The target is a methyltransferase type 11 domain-containing protein.

Target sequence: MDLSHYRASSAERERAGSLLSLIPAAGKLALDIGARDGHFSLLLAERFDRVIALDLTLPRISHPRVECVAGNAAALPYEDNAIDLVFCAEVLEHIPPPLLSRVCGELERVCRGTLVIGVPYKQDLRFGRTTCYTCRQTNPPWGHVNSFDEQRLAQLFPLCSVRTVAFAGQTTERTNALSAWLMDRAGNPYGTYVQEEPCVHCGSKLLPPPERSIAQKVLTRLAFWTRRFSDSSRPRGNWIHMAFSKAGAPPPQNREAMAHSTNGQIPGVLQ

Starting nanobody (both chains numbered sequentially): DVQLVESGGGLVQPGGSLRLSCAASESPLSRYEMAWYRQGPGEQRELVAVIDVFGKTNYADSVKGRFTISRDNAKNMVYLLMSNLRPEDTAVYYCNRYGYEPWGQGTQVTVSS

This is the structural model for those sequences.
């Protein structure tokens, strides 16, 4: 069997494995922010007594330990320190910038123990743009309105310590201001039009680009040629995954569930 | 898998200072929250200090104000500076990723007049 055809599936398995390595082995209550199809909610249910699968659209997951909730992460209906694991993968890059601090504040507020965040790493939002052919405005790839690195993520959770930083996947794709400008002028024919997210400016569904004019074909060739002047950084991780601990929380247990908290002191290793 | 080697221990008088070092040969410590532990004679191993990936620190009450944990990511090292040492600080000191086994040999610190 030739396994070379599984490259995209291999990348998704690597991403999922990296996130799972950051999740505690056991606990009482987990919150899966942006649960969608419930892939991670079901995996969390193997380790946690209860899982809340939260999304803007009510998730459809049938499992005795999973409770589906339609909700907004900017206003979580849970008390402070109520949730043992807050799991938030592939969400923060979509949050409108004015709301980002509020969402992160809510994730941190409800978390008692571990917070796991997964997002694209240092994504250049100029690569893969679309043009909305209803309003003619340009849009970021996949509706991603935020780009993150380790420092930015750490600053969004000031009441937590950073326990682990991990990377998954690889990307070498780069662009620059000139190439992106040329691609915008050409109507962004190679953008992420298969995305579900609508135009960030007018809300219309993004339609496939029309056939390029001769001028647009020339501009796309120039745009590809000018990419040679991009920052030539070494290959980097495609995703960043960070595990945070709420102040005073014990380390996650890999094989045994254990509650340990003493007067703000550093918790012991394996009781 | 990660090999951690503790060093810098020794015999010191009360009120003295020592700096312990933790070196790793294969994995970048910069990606992990790191901790120092100690185990005195006949006692259980206890957590002494923790430093997160970005240098945020936390200490056991018994050592606050006297011990300082630090890291040098360029050298792939973690340190514990111990000042104003007391006889009760006598122990074998261990460095590890927070929450991980196994343990190295440790480094002995003895505070005695």
């Amino acid at each position: 069997m030739d396994l070379s055809h599984y490259r995209a599936s291999s990348a998704e398995r690597e991403r999922a494995g990296s996130l799972l390595s950051l999740i505690p082995a056991a606990g009482k209550l987990a919150l899966d922010i942006g649960a969608r199809d419930g892939h991670f909610s079901l995996l969390l249910a193997e380790r946690f007594d209860r899982v809340i699968a939260l999304d803007l659209t009510l998730p459809r997951i049938s499992h005795p330990r999973v409770e589906c909730v339609a909700g907004n992460a900017a206003a979580l209906p849970y008390e402070d320190n109520a949730i043992d694991l807050v799991f938030c993968a592939e969400v923060l890059e979509h949050i409108p910038p004015p709301l980002l601090s509020r969402v992160c504040g809510e994730l941190e507020r409800v978390c008692r123990g571990t917070l796991v965040i997964g997002v694209p790493y240092k994504q250049d939002l100029r690569f893969g743009r679309t043009t909305c052919y209803t309003c003619r405005q340009t849009n970021p790839p996949w509706g991603h309105v935020n780009s993150f690195d380790e420092q930015r993520l750490a600053q969004l959770f000031p009441l937590c310590s950073v326990r682990t930083v991990a990377f998954a996947g690889q990307t070498t794709e780069r662009t620059n201001a000139l190439s992106a400008w040329l691609m915008d002028r050409a109507g962004n024919p190679y953008g992420t039009y298969v995305q579900e997210e609508p135009c960030v400016h007018c809300g219309s569904k993004l339609l496939p680009p029309p056939e390029r004019s001769i001028a647009q074909k020339v501009l796309t060739r120039l745009a590809f040629w000018t990419r040679r002047f991009s920052d030539s950084s070494r290959p980097r991780g495609n995703w960043i995954h960070m595990a945070f601990s709420k102040a005073g929380a014990p380390p996650p247990q890999n094989r045994e569930a254990m509650a340990h908290s003493t007067n703000g002191q550093i918790p012991g290793v394996l009781q | 898998d990660v090999q951690l080697v503790e060093s810098g221990g020794g015999l010191v008088q009360p009120g003295g200072s020592l700096r312990l070092s933790c070196a790793a040969s294969e994995s970048p410590l910069s990606r992990y929250e790191m901790a120092w532990y100690r185990q005195g004679p006949g006692e259980q191993r206890e957590l002494v200090a923790v430093i997160d990936v970005f240098g945020k620190t936390n200490y056991a009450d018994s050592v606050k104000g006297r011990f300082t944990i630090s890291r040098d990511n360029a050298k792939n090292m973690v340190y514990l500076l111990m000042s104003n040492l007391r006889p009760e600080d006598t122990a074998v000191y261990y460095c590890n990723r927070y929450g991980y086994e196994p343990w190295g040999q440790g480094t002995q610190v003895t505070v005695s007049s």

All structures and binding effects here are computed, and would need experiments to confirm them.

The predicted effect of E33H/V53F/Y100M on binding is neutral, but the nanobody docks differently. Glu33 gives up its salt bridge to the target's Arg163, and Val53 its backbone hydrogen bond to Val162. His33 and Phe53 instead meet the target around Pro96, while Met100 reaches its Ala75 and Arg102. The starting design remains the parent sequence.

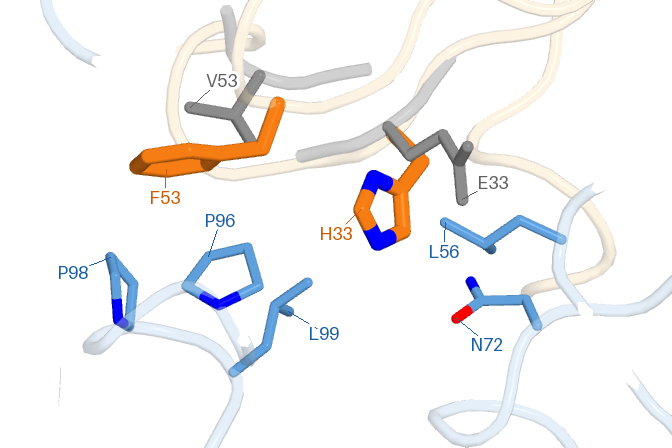
E33H and V53F near target Leu56, Pro96 and Pro98, with the old binder overlaid on the new pose (old side chains gray, new ones orange, target residues blue). In every panel, a dashed line is a polar contact in that particular model; the text counts only contacts that most of the models share.

With R31L/E33Y/Y98I, the complex is predicted to form far less readily, and no reliable docking emerges. In the parent sequence, Arg31 lies against the target's Phe167, while Glu33 and Tyr98 both engage its Arg163. Losing the salt bridge and an aromatic neighbor together could be costly, though the substitutions cannot be judged separately.

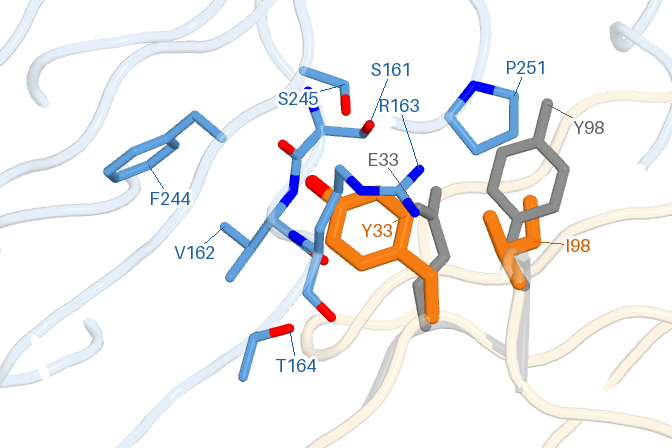
Y98I and E33Y overlaid on the earlier pose, near target Ser161, Arg163 and Pro251.

The Y98W mutant is predicted to be about as good a binder as the parent sequence. Tryptophan keeps the tyrosine's contacts with the target's Arg163 and Pro251 and adds Pro252 as the pose shifts. A larger ring seems to fit without benefit, so Tyr98 stays.

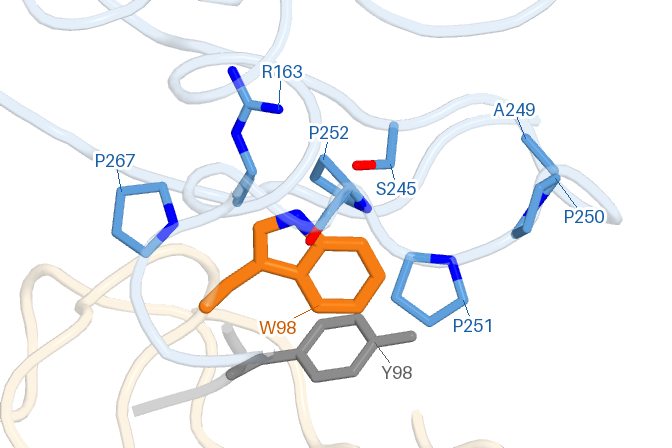
Y98W beside target Arg163, Pro251 and Pro252.

For F54L/K56F/N58F, predicted association is strongly disfavored, with no dependable pose. Phe54 normally rests against the target's Glu150, Gln151, Ala154 and Val162, and Asn58 has no stable partner. Lys56 hydrogen-bonds to the target backbone at Pro158 and Cys160, which a phenylalanine side chain cannot do, so that may be part of the problem.

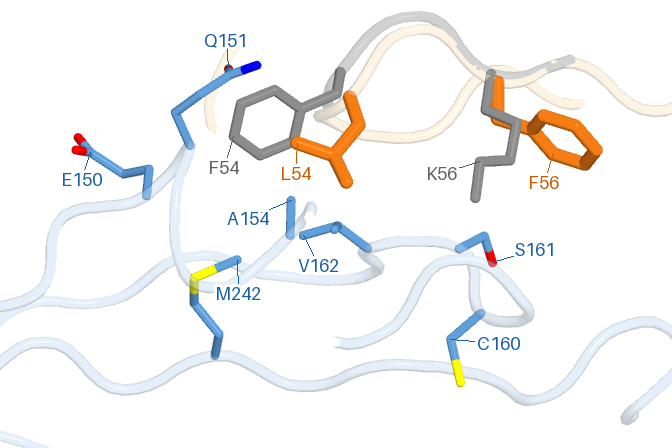
F54L and K56F overlaid on the earlier pose, near target Gln151, Ala154, Cys160 and Val162.

The computed effect of E33M/F54V/N58A/E101Y is positive, and this mutant becomes the parent sequence. The pose shifts, with Met33 lying along the target's Ser161 and Arg163 and keeping the backbone hydrogen bond, so the salt bridge appears dispensable. Val54 touches the same residues as phenylalanine, and Ala58 grazes the target's Ile266 and Val269. Where Glu101 only brushed the target's Leu270, Tyr101 sits against Glu256 and His260. Broader packing may explain the gain, but no substitution is isolated.

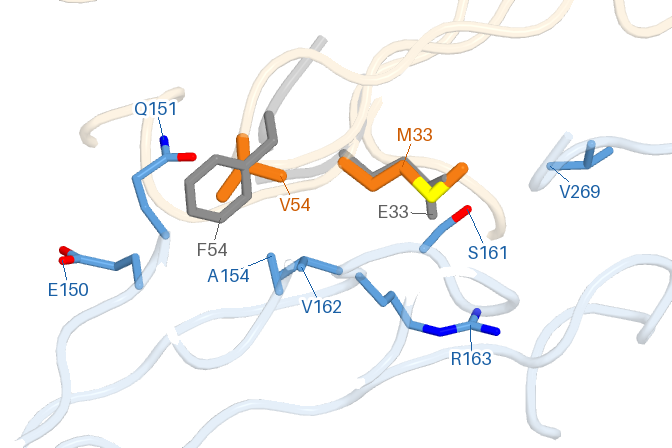
F54V and E33M near target Gln151, Ala154, Ser161 and Arg163.

With Y32F/T57K/Y59E/Y98I, the modelled complex forms much less readily and has no trustworthy pose. Thr57 and Tyr59 had no consistent contacts, whereas Tyr32 touched the target's Thr164 and Tyr98 its Pro251. Y98I has now appeared in two poor mutants, hinting that a branched side chain replaces the ring badly, although other substitutions accompany it both times.

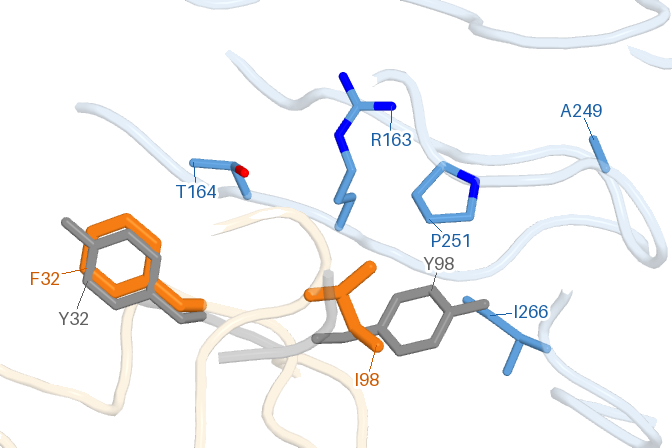
Y98I and Y32F near target Arg163, Thr164 and Pro251.

The R31K/Y98F/Y100T mutant is predicted to be a far worse binder, again without a convincing pose. Two substitutions look conservative, but lysine lacks the flat guanidinium that might suit the target's Phe167, and Phe98 loses a hydroxyl near its Pro251. Tyr100 only skimmed the target's Asn254 and Glu256. The contacts do not identify the cause.

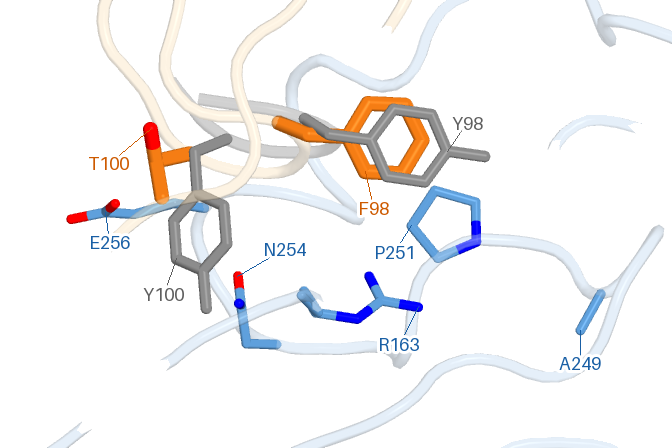
Y98F and Y100T overlaid on the earlier pose, near target Pro251, Asn254 and Glu256.

For V54M/Y59T/Y100W, predicted association is favored over the parent sequence, and all three substitutions carry forward. Met54 keeps valine's contacts with the target's Glu150, Gln151, Ala154 and Val162, and its flexible chain may fill that patch better. Position 59 still has no regular partner, and Trp100 only brushes the target's Asn254. The unchanged Val50 also gains contact with the target's Ile266, so the benefit could be indirect.

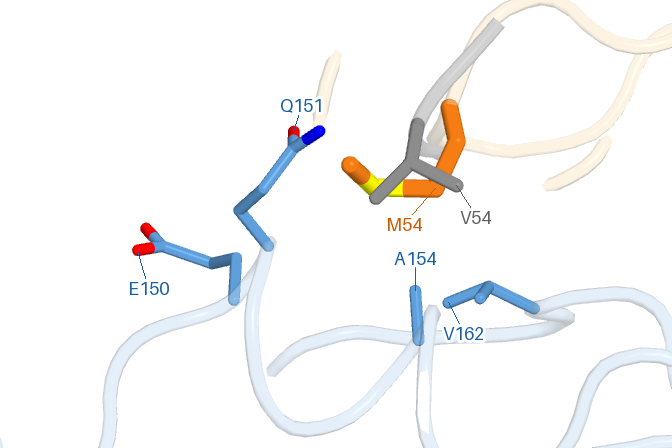
V54M against target Glu150, Gln151, Ala154 and Val162.

The predicted effect of K56E/T59N/P102L is strongly negative, leaving no well-defined pose. Lys56 by now lies against the target's Leu270 and Gln271, while Thr59 has no stable contact and Pro102 just grazes its Glu256. Shortening the lysine and reversing its charge is a plausible cause, though removing the proline could also disturb CDR3.

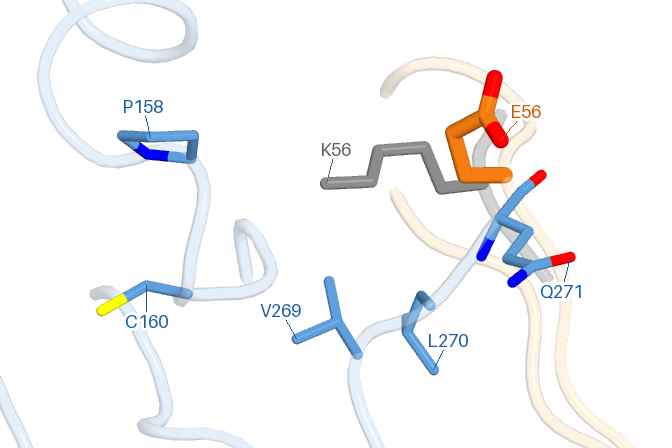
K56E overlaid on the earlier pose, near target Leu270 and Gln271.

With G99D, the complex is predicted to form more readily, giving a new parent sequence. Glycine made only glancing contacts with the target's Pro251, Pro252, Asn254 and Ala257, whereas aspartate settles against the two prolines. No salt bridge appears, so the gain may come from closer packing or a less flexible CDR3.

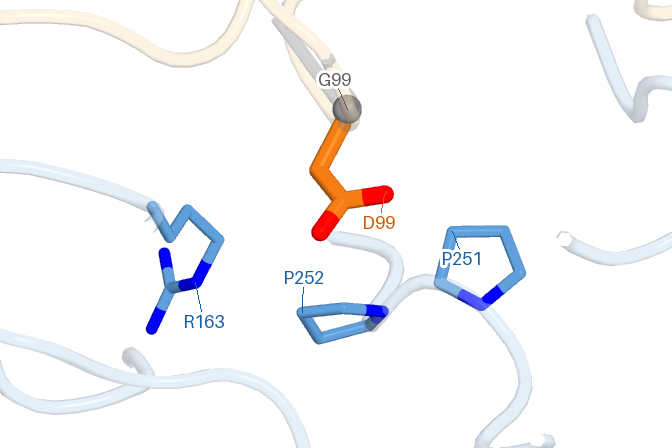
G99D beside target Arg163, Pro251 and Pro252.

The R31V/M54T/Y101K mutant is a much worse binder in the prediction. Val31 keeps the backbone hydrogen bond to the target's Val165 but no longer reaches Phe167. Of methionine's target partners, Thr54 retains only Val162, and Lys101 holds the target's His260 but loses Glu256. The binder's Val53 and Trp103 also lose contact with Thr164 and Thr262, respectively, suggesting an interface thinned in several places.

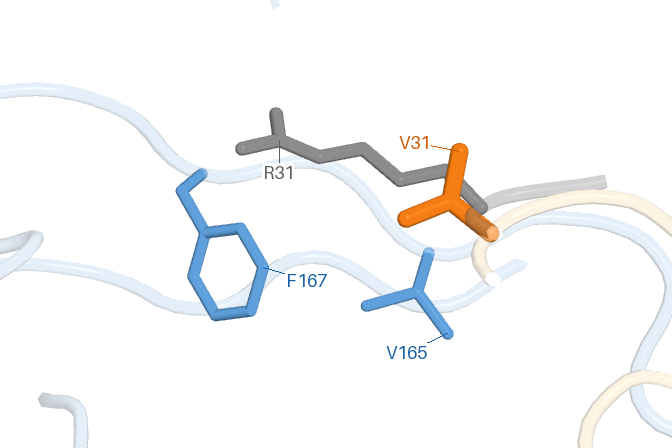
R31V near target Val165 and Phe167.

For V53Y, modelled association is heavily disfavored. Tyrosine keeps valine's contacts with the target's Val162 and Val165 but loses Thr164, and the disturbance spreads to CDR1. Arg31 loses the target's Val165 and Phe167, and Tyr32 loses Thr164. New hydrogen bonds from Arg31 and Lys56 do not compensate. The ring is probably too bulky here, since the earlier Phe53 was tolerated only in a different pose.

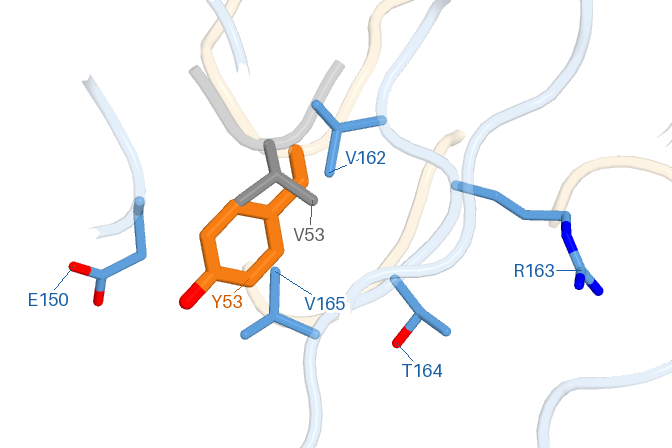
V53Y beside target Val162, Thr164 and Val165.

The computed effect of K56S is strongly negative. Serine loses the lysine's contacts with the target's Leu270 and Gln271, presumably because it is too short. Farther away, the binder's Leu47 loses its backbone hydrogen bond to Asn263 and Trp103 leaves Thr262. Lysine may therefore help hold the target's whole C-terminal segment against the nanobody.

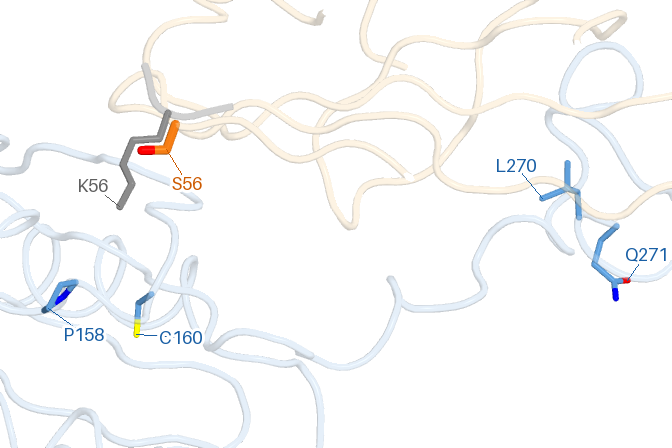
K56S near target Leu270 and Gln271.

With Y101N, the complex is expected to form about as readily as before. Asparagine trades the ring's packing against the target's Glu256 and His260 for a hydrogen bond to the Glu256 backbone, while the binder's Trp103 loses Thr262. These changes seem to balance, and the parent sequence keeps Tyr101.

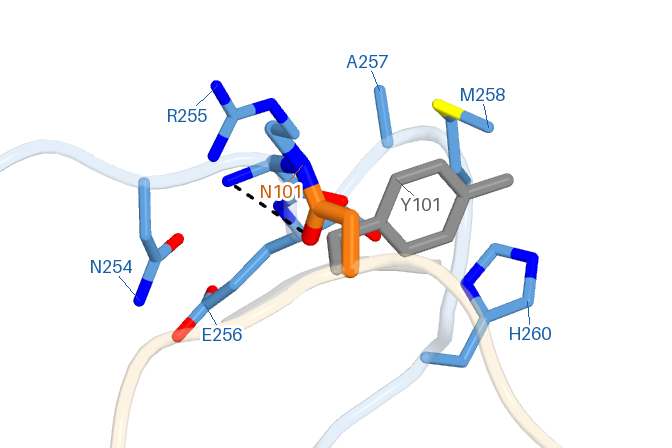
Y101N near target Glu256 and His260.

The R31Y/T57I/T59V/D99L mutant is predicted to be a far worse binder, and it docks differently. Tyr31 leaves the target's Val165 and Phe167 and only grazes Arg163 and Ser245. Ile57 loses threonine's backbone hydrogen bond to the target's Gln271, and Val59 loses a faint contact with Pro267. Leu99 moves from the target's prolines to the helix around Gln151, apparently a poor exchange.

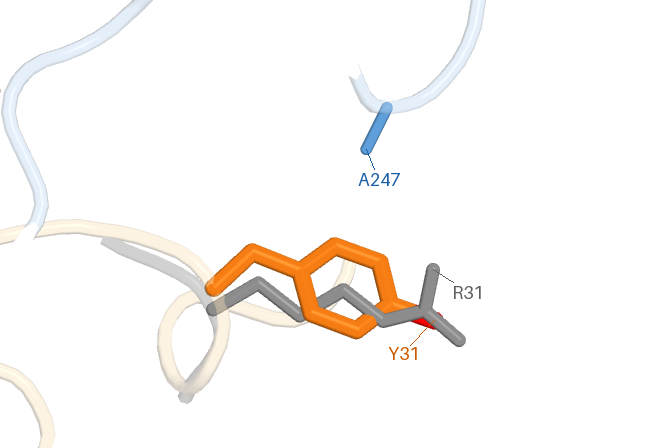
R31Y near target Ala247, with the old binder overlaid on the new pose.

For R31I/Y32F/V50A/D52N, predicted association is strongly disfavored and the pose shifts. Ile31 moves from the target's Val165 and Phe167 to the Gln151 helix, and Phe32 from Thr164 to Val162. Ala50 only brushes the target's Ile266 and Val269, where valine sat against Ile266 and Leu270. Asn52 keeps the target's Leu270 but loses aspartate's hydrogen bond to Val162. Met33 also leaves the target's Arg163, so CDR1 seems to slip off the strand, despite new hydrogen bonds from Ser30 to Gln151.

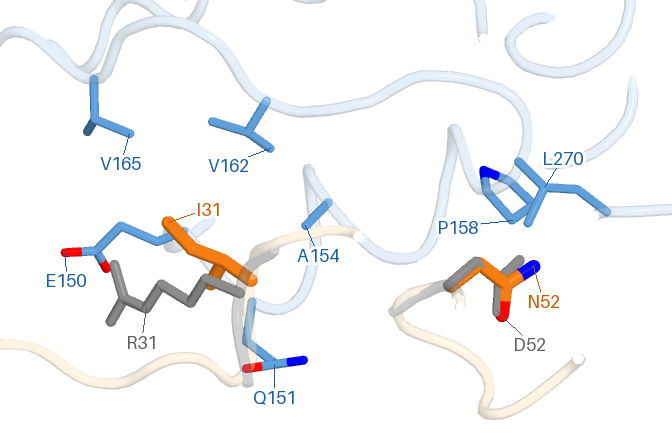
R31I and D52N near target Gln151, Val162 and Leu270, with the old binder overlaid on the new pose.

The predicted effect of M33Q is negative, though less severe. Glutamine keeps the target's Arg163 and hydrogen-bonds to Ser161, but loses methionine's contacts with Ile266 and Leu270. The binder's Leu47, Val50 and Tyr101 also lose contacts, while Lys56 returns to the target backbone at Pro158 and Cys160. Methionine probably suits this spot because it gives the C-terminal segment a nonpolar surface to rest on.

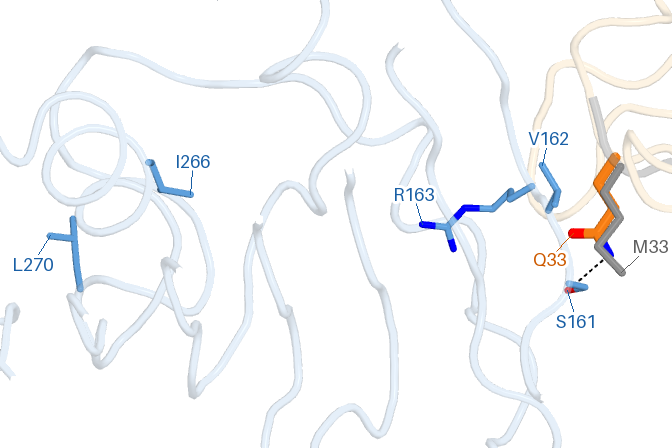
M33Q near target Ser161, Arg163, Ile266 and Leu270.

The best design overall carries E33M/F54M/N58A/Y59T/G99D/Y100W/E101Y. It is predicted to bind far better than the starting nanobody, with a confidently modelled interface.

Final sequence: DVQLVESGGGLVQPGGSLRLSCAASESPLSRYMMAWYRQGPGEQRELVAVIDVMGKTATADSVKGRFTISRDNAKNMVYLLMSNLRPEDTAVYYCNRYDWYPWGQGTQVTVSS

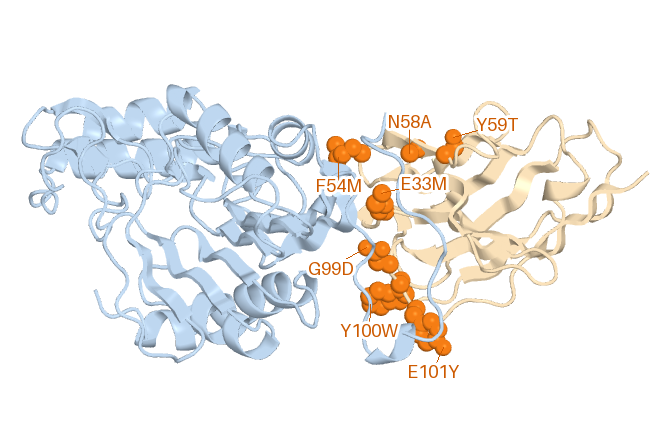
The final complex, with the target pale blue, the binder pale orange and side chains that differ from the start as orange spheres.

The predictions favor a binder that pairs with the target's Ser161 to Val165 strand through the backbones of Arg31, Met33 and Val53, supported by Tyr32 and Asp52. Position 53 does best compact, and position 54 with a nonpolar side chain against the neighboring helix. They also favor holding the target's C-terminal segment with nonpolar Met33, Val50 and Ala58 and a long Lys56, helped by backbone hydrogen bonds from Arg45, Leu47 and Thr57. In CDR3, aspartate is preferred to glycine at 99, while 98 accepts tyrosine or tryptophan and 101 tyrosine or asparagine.

The clearest things to avoid are a bulky ring at 53, a short side chain at 56 and glutamine in place of Met33. Replacing Arg31 also looks risky, although it was only ever changed alongside other residues.